Engineer: The target is the UPF0235 protein E3J72_14100 from a Planctomycetota bacterium: MLEIRDSGRGIIIPVRATPGARRNAVLGLHGGRLKISVCAAPEGGKANKAVAGVLAKALRVRRSQVKLVTGETNRNKTFRVTGLTRDEIEARLNSL

The starting binder is a nanobody, numbered sequentially along its chain: EVQLVESGGGLVQAGGSLRLSCVASGITIDTFLNAWYRQPPGNERDWVATINLFKTEYADSVKGRFTVSRDNAKNTLYLQMNSLEPEDTATYYCWDRKRNIWGQGTLVTVSS

This is the structural model for those sequences.
Amino acid sequence: MLEIRDSGRGIIIPVRATPGARRNAVLGLHGGRLKISVCAAPEGGKANKAVAGVLAKALRVRRSQVKLVTGETNRNKTFRVTGLTRDEIEARLNSL
Amino acid sequence: EVQLVESGGGLVQAGGSLRLSCVASGITIDTFLNAWYRQPPGNERDWVATINLFKTEYADSVKGRFTVSRDNAKNTLYLQMNSLEPEDTATYYCWDRKRNIWGQGTLVTVSS
Repeated sequence: MLEIRDSGRGIIIPVRATPGARRNAVLGLHGGRLKISVCAAPEGGKANKAVAGVLAKALRVRRSQVKLVTGETNRNKTFRVTGLTRDEIEARLNSL
Repeated sequence: EVQLVESGGGLVQAGGSLRLSCVASGITIDTFLNAWYRQPPGNERDWVATINLFKTEYADSVKGRFTVSRDNAKNTLYLQMNSLEPEDTATYYCWDRKRNIWGQGTLVTVSS
């Protein structure tokens, strides 16, 4: 199951990133993390920006509402999402 | 071409167990919303169980006896059915909500 957490400053979403993929998409779960593929290469933070963009689009929030918290150089990442409740995030991710 | 293929059905005596599988081909099964339905002979297709990103849910008639799970690495959705009753006799279907596609079904017959 996907385990999201309220940090008091936003909702923390654990992500498993797949850079260099054929498409930008939310693909489901991998090891309790939201699996996100992106076409962007892993170098220079391009993949991180693309993953944040895919997450923002899936949640229908602005890019500024999604911030990388951990895993800058690791496929296992966490992002903070502001401006939505836990219930809203769950509903929007389940509607994908 | 995306397809869902159910398997594991068969004849089993009341009180027995079966494990159904639903394998996806053509794409990876998404983890957002996948469900099992069943259609008893001569009746409408009824919801059985749902698995999403955060929880599993069950029809009251199967709670405590059936367990839905999935293995994303194998593109497979499972239904573990325990303590089977004759009323569980039906063709069982898996469903991918995102694509609105159904499998062909697998027949489960529970004899008394």

Where is the site?

Analyst: It spans the target's strand from Val26 to Leu29, helical residues Glu90 and Leu93 to Ser95, and loop residues Met1, Leu2, Ile4 and Leu96. Every structure and binding effect here is computed, not measured. Each trial is compared with the template, the best design so far.

Engineer: The binder's Phe54, in CDR2, nestles against the target's Leu2, Ile4, Glu90, Leu93 and Asn94. Does F54M make this binder stickier?

Analyst: No, it is predicted to be less sticky, with no reliable pose. Flexible methionine probably fills this largely hydrophobic patch less well than a rigid ring.

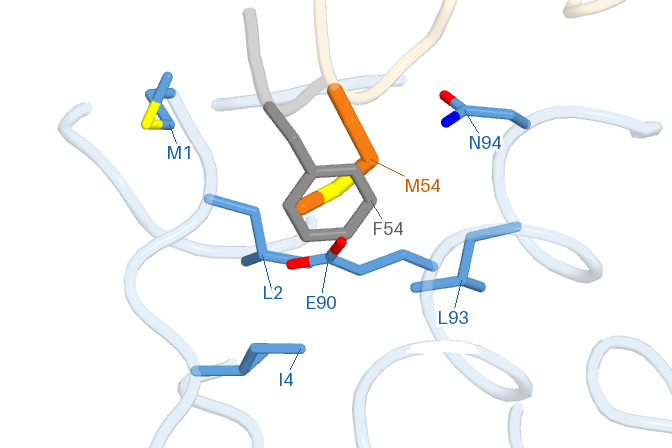
F54M near the target's Leu2, Ile4 and Leu93, with the old side chain gray, the new one orange and target residues blue. Throughout, dashed lines are the polar contacts of just the one model drawn; some don't hold up in repeat predictions, and the text doesn't count them.

Engineer: Lys98, in the binder's CDR3, rests on the target's Leu96. Gain, loss or no change from K98L?

Analyst: A predicted loss, and the pose becomes uncertain. Despite the hydrophobic neighbor, this position may prefer a long, positively charged side chain.

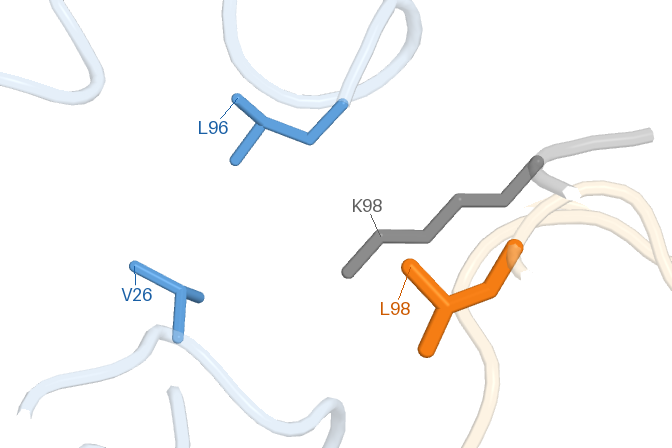
K98L beside the target's Val26 and Leu96.

Engineer: In CDR2, Leu53 touches the target's Leu29 and Leu93 and makes backbone hydrogen bonds with Leu2 and Asn94, while Thr56 grazes Met1. Judge the L53K/T56Q variant: does binding drop?

Analyst: Yes, predicted binding drops sharply, leaving no dependable pose. A charge among leucines could be costly, but neither substitution is tested alone.

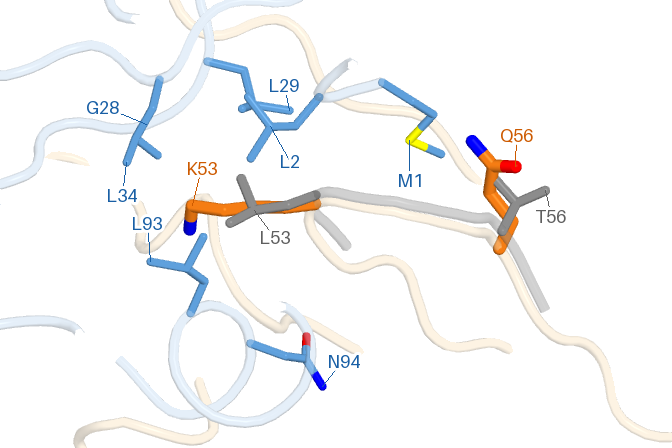
L53K/T56Q with the target's Met1, Leu2, Leu29 and Leu93.

Engineer: Leu33, in CDR1, has no stable target contact, and Lys98 lies against the target's Leu96. Does L33V/K98R make the binder stickier?

Analyst: Yes, stickier in the prediction, and both enter the template. Val33 touches the target's Asn94, and Arg98 hydrogen-bonds to the backbone of its Val26. Either new contact could explain the gain.

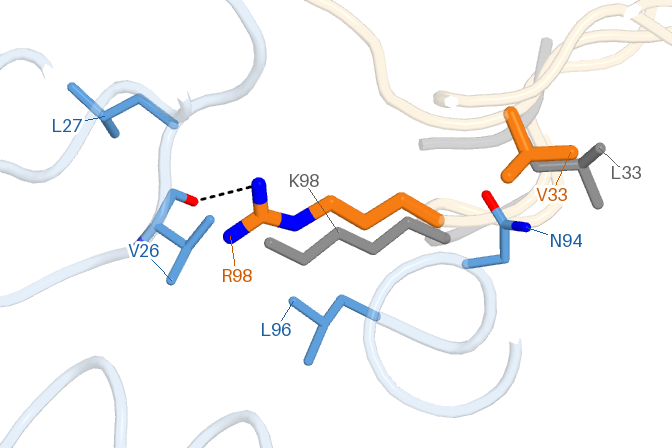
L33V/K98R with the target's Val26, Asn94 and Leu96.

Engineer: Phe54 still sits between the target's N-terminal residues and its helix. Gain, loss or no change from F54W?

Analyst: A large computed loss, without a trustworthy pose. Tryptophan is aromatic too, but its double ring may be too bulky here.

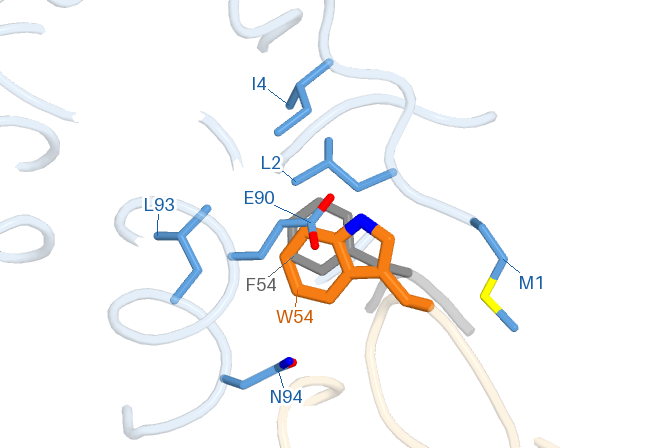
F54W near the target's Leu2, Ile4, Glu90 and Leu93.

Engineer: That same phenylalanine borders the target's polar Glu90 and Asn94. Judge F54N: does binding drop?

Analyst: Yes, steeply in the model, and no clear pose emerges. A small amide probably cannot replace the ring's cover of the target's Leu2, Ile4 and Leu93.

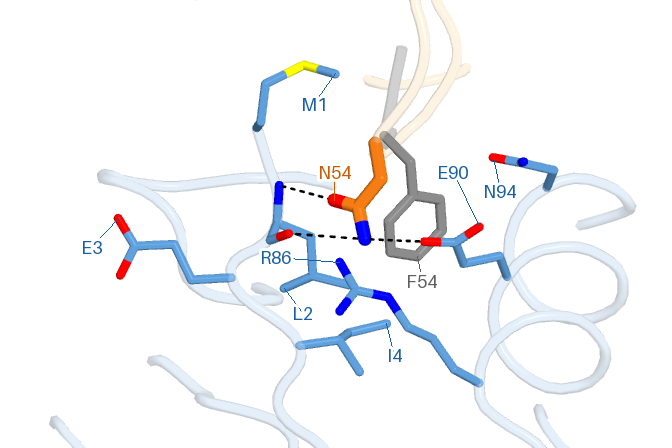
F54N near the target's Leu2, Ile4, Glu90 and Asn94.

Engineer: Does F54L, putting leucine where the ring meets those aliphatic target residues, make the binder stickier?

Analyst: No, it is expected to be much less sticky, and its placement is unresolved. Hydrophobicity alone seems insufficient without the ring's flat shape.

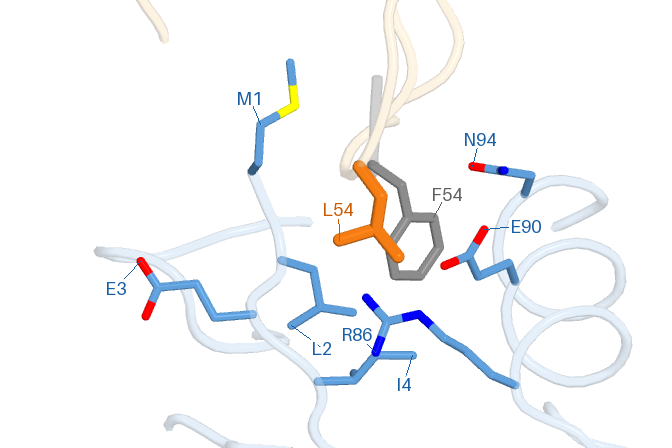
F54L laid onto the earlier design's pose, near the target's Leu2, Ile4 and Glu90.

Engineer: Phe32, in CDR1, lies across the target's Val26, Leu27, Gly28 and Leu96. Gain, loss or no change from F32S?

Analyst: A heavy predicted loss, with no settled pose. Glycine leaves the strand open for a ring to lie on, and serine is probably too small and polar to cover it.

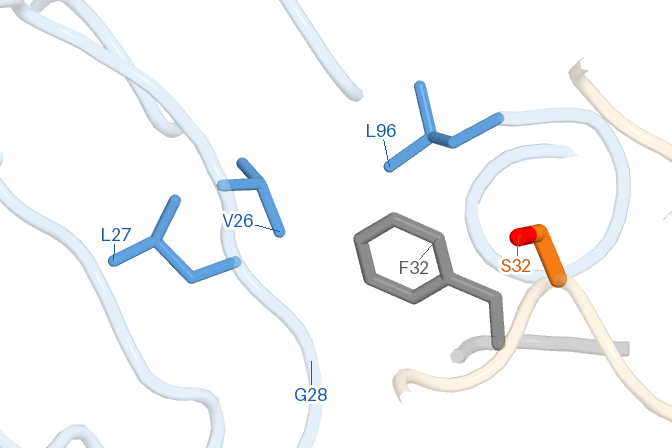
F32S laid onto the earlier design's pose, by the target's Val26, Leu27, Gly28 and Leu96.

Engineer: Phe32 covers the target's strand, and Phe54 its patch around Leu2 and Leu93. Judge F32R/F54I: does binding drop?

Analyst: Yes, computed binding falls a long way, and the pose is unreliable. Both rings go at once, so this trial cannot divide the blame.

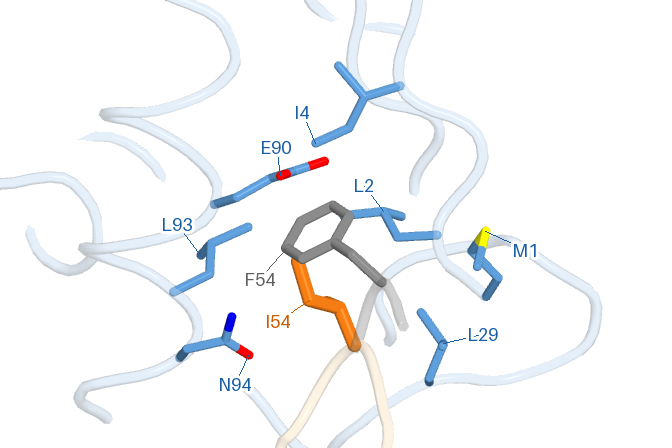
F54I near the target's Leu2, Ile4, Leu29 and Leu93.

Engineer: Lys55, in CDR2, only brushes the target's Met1. Does K55R make the binder stickier?

Analyst: Yes, it is modelled as stickier and joins the template. Arg55 forms a salt bridge with the target's Glu90, plausibly because its broad guanidinium group reaches the carboxylate more readily. The binder's Asp30 also gains contact with the target's Leu27.

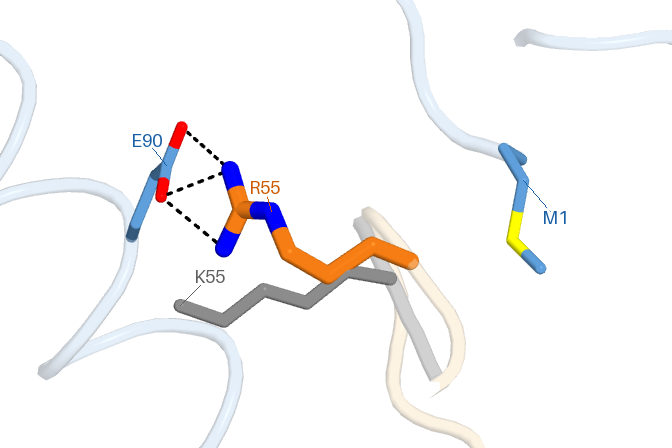
K55R with the target's Met1 and Glu90.

Engineer: So Asp30, in CDR1, now leans on the target's Leu27. Gain, loss or no change from D30Y?

Analyst: A large predicted gain, which the template keeps. Tyr30 itself makes no lasting target contact. However, the binder's Thr31 now hydrogen-bonds to the backbone of the target's Leu27, touches Gly28 and pairs backbone to backbone with Leu29. The benefit may be indirect, through a better-seated loop or the removal of a charge beside a hydrophobic residue.

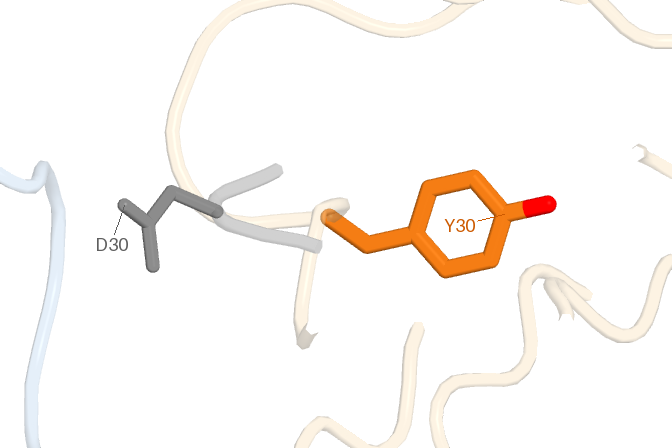
D30Y, with the old binder laid onto the new pose and no target residue near enough to draw.

Engineer: Phe32 still spans the target's Val26 to Gly28 and Leu96. Judge F32R alone: does binding drop?

Analyst: Yes, the prediction drops sharply. Arg32 hydrogen-bonds to the backbones of the target's Val26 and Leu96 and still touches Leu96, but loses the close fit along the strand. Polar bonds apparently cannot repay that lost surface.

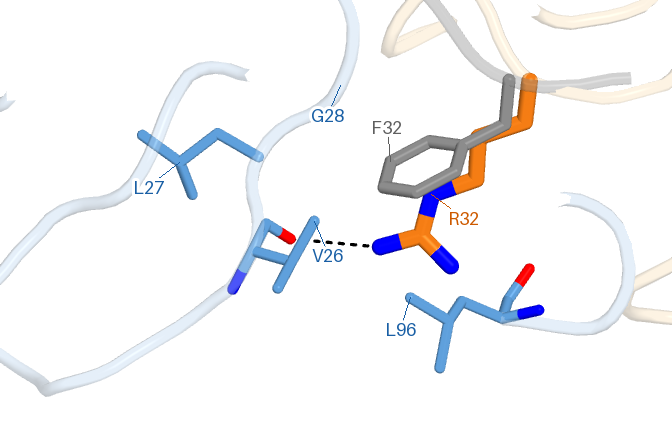
F32R with the target's Val26, Leu27, Gly28 and Leu96.

Engineer: Phe54 retains its contacts with the target's Leu2, Ile4, Glu90, Leu93 and Asn94. Does F54I alone make the binder stickier?

Analyst: No, far less sticky by the prediction. Of those, Ile54 reaches only Leu2 and Glu90, suggesting that it underfills the space. The binder's Arg98 also loses a contact it has in the template, with the target's Leu96.

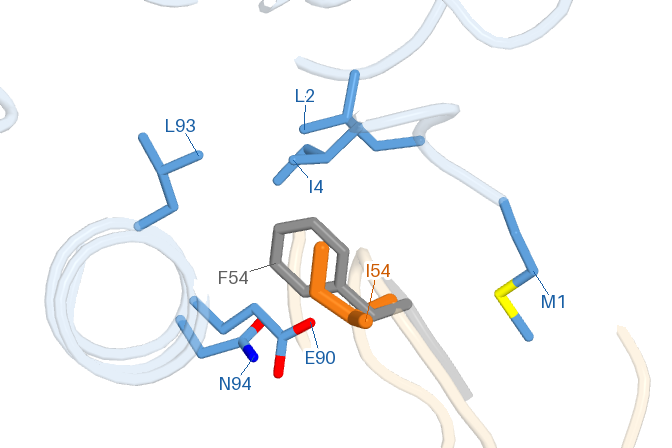
F54I with the target's Leu2, Ile4, Glu90, Leu93 and Asn94.

Engineer: Asn52, in CDR2, touches the target's Asn94, as does Phe54 from its patch. Gain, loss or no change from N52S/F54Y?

Analyst: A large modelled loss, with no convincing pose. Tyrosine's hydroxyl may fit poorly, or serine may give up a useful contact; the trial cannot separate them.

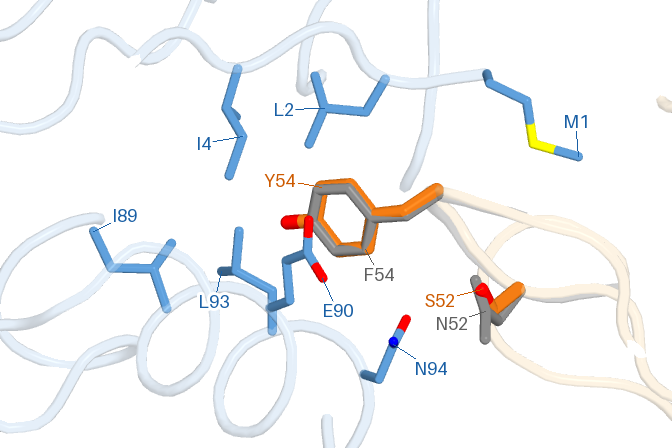
N52S/F54Y near the target's Leu2, Ile4, Glu90 and Asn94.

Engineer: The binder's Thr31 meets the target's Gly28 and hydrogen-bonds to the backbone at Leu27 and Leu29. Judge T31L: does binding drop?

Analyst: Yes, predicted binding drops. Leu31 holds no stable contact, although the binder's Tyr30 now touches the target's Leu27. Leucine lacks threonine's hydroxyl, and its bulk may disturb the backbone pairing.

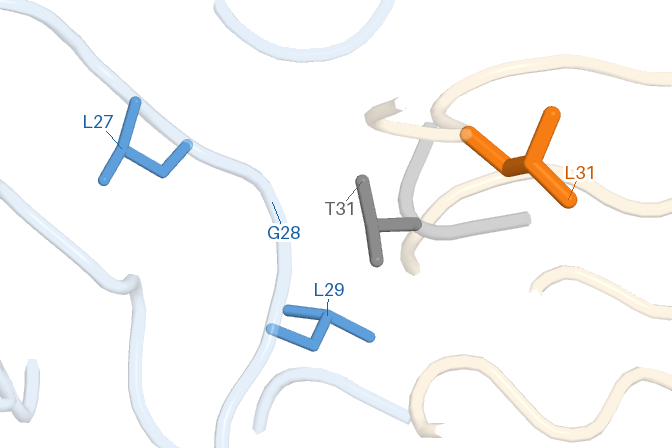
T31L beside the target's Leu27, Gly28 and Leu29.

Engineer: Asn52 adjoins the target's Asn94, and Phe54 fills the patch by Leu2 and Leu93. Does N52Q/F54L make the binder stickier?

Analyst: No, it is computed to be much less sticky. Both new residues touch the target's Asn94 and hydrogen-bond to its backbone, and Leu54 also meets Leu2, Leu29, Glu90 and Leu93. But the pose shifts, and the binder's Thr31 loses its hold on the strand while Tyr30 picks up the target's Leu27. Local contacts seem to come at CDR1's expense, though the two substitutions' shares are unknown.

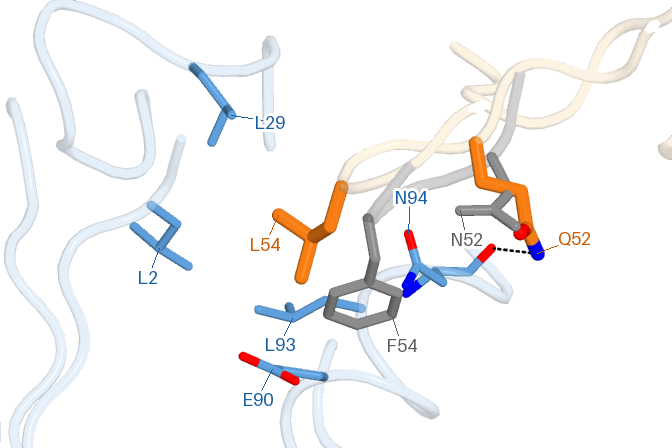
N52Q/F54L, with the old binder laid onto the new pose, near the target's Leu2, Leu29, Leu93 and Asn94.

Engineer: Phe54 has the target's acidic Glu90 beside it, along with Leu2, Ile4 and Leu93. Gain, loss or no change from F54R?

Analyst: A large predicted loss, and no pose is dependable. Any attraction to Glu90 is probably outweighed by placing a charge on hydrophobic surface.

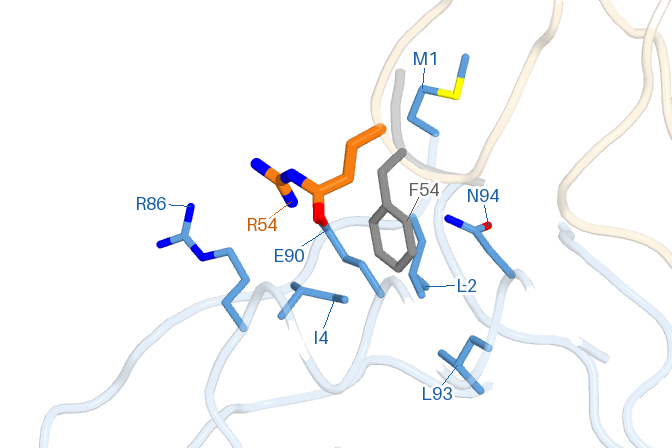
F54R near the target's Leu2, Ile4, Arg86, Glu90 and Leu93.

Engineer: Which design comes out best overall?

Analyst: The one carrying D30Y/L33V/K55R/K98R, with a confidently modelled interface and far better predicted binding than the start: EVQLVESGGGLVQAGGSLRLSCVASGITIYTFVNAWYRQPPGNERDWVATINLFRTEYADSVKGRFTVSRDNAKNTLYLQMNSLEPEDTATYYCWDRRRNIWGQGTLVTVSS

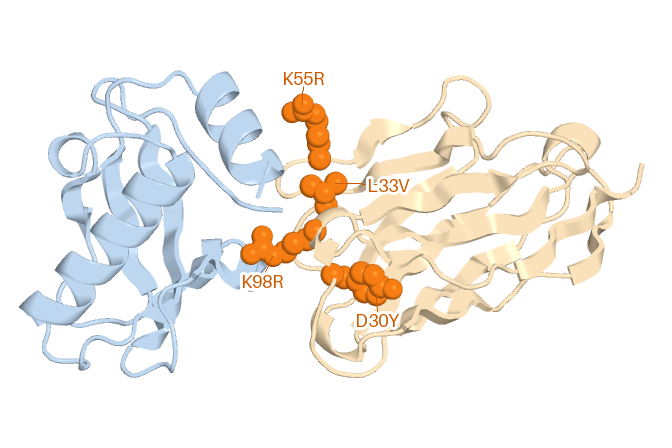
The final complex, with the target pale blue, the binder pale orange and side chains that differ from the start as orange spheres.

Engineer: What does this target want from a binder?

Analyst: The predictions favor two phenylalanines: Phe32 over the target's strand and Leu96, and Phe54 against its Leu2, Ile4 and helix. Between those patches, the binder's Leu53 supplies hydrophobic contact and backbone bonds. They also favor threonine at 31 to bond with the strand, arginine at 55 for the target's Glu90, and tyrosine over aspartate at 30. The binder's Val33 and Arg98 help as a pair, and its Asn52 and Arg97 engage the target's Asn94.

They disfavor small polar or positively charged replacements for either ring, aliphatic or bulkier side chains at 54, and leucine at 31 or 98. New hydrogen bonds appear to be a poor trade when they cost ring contact or the pairing with the target's strand.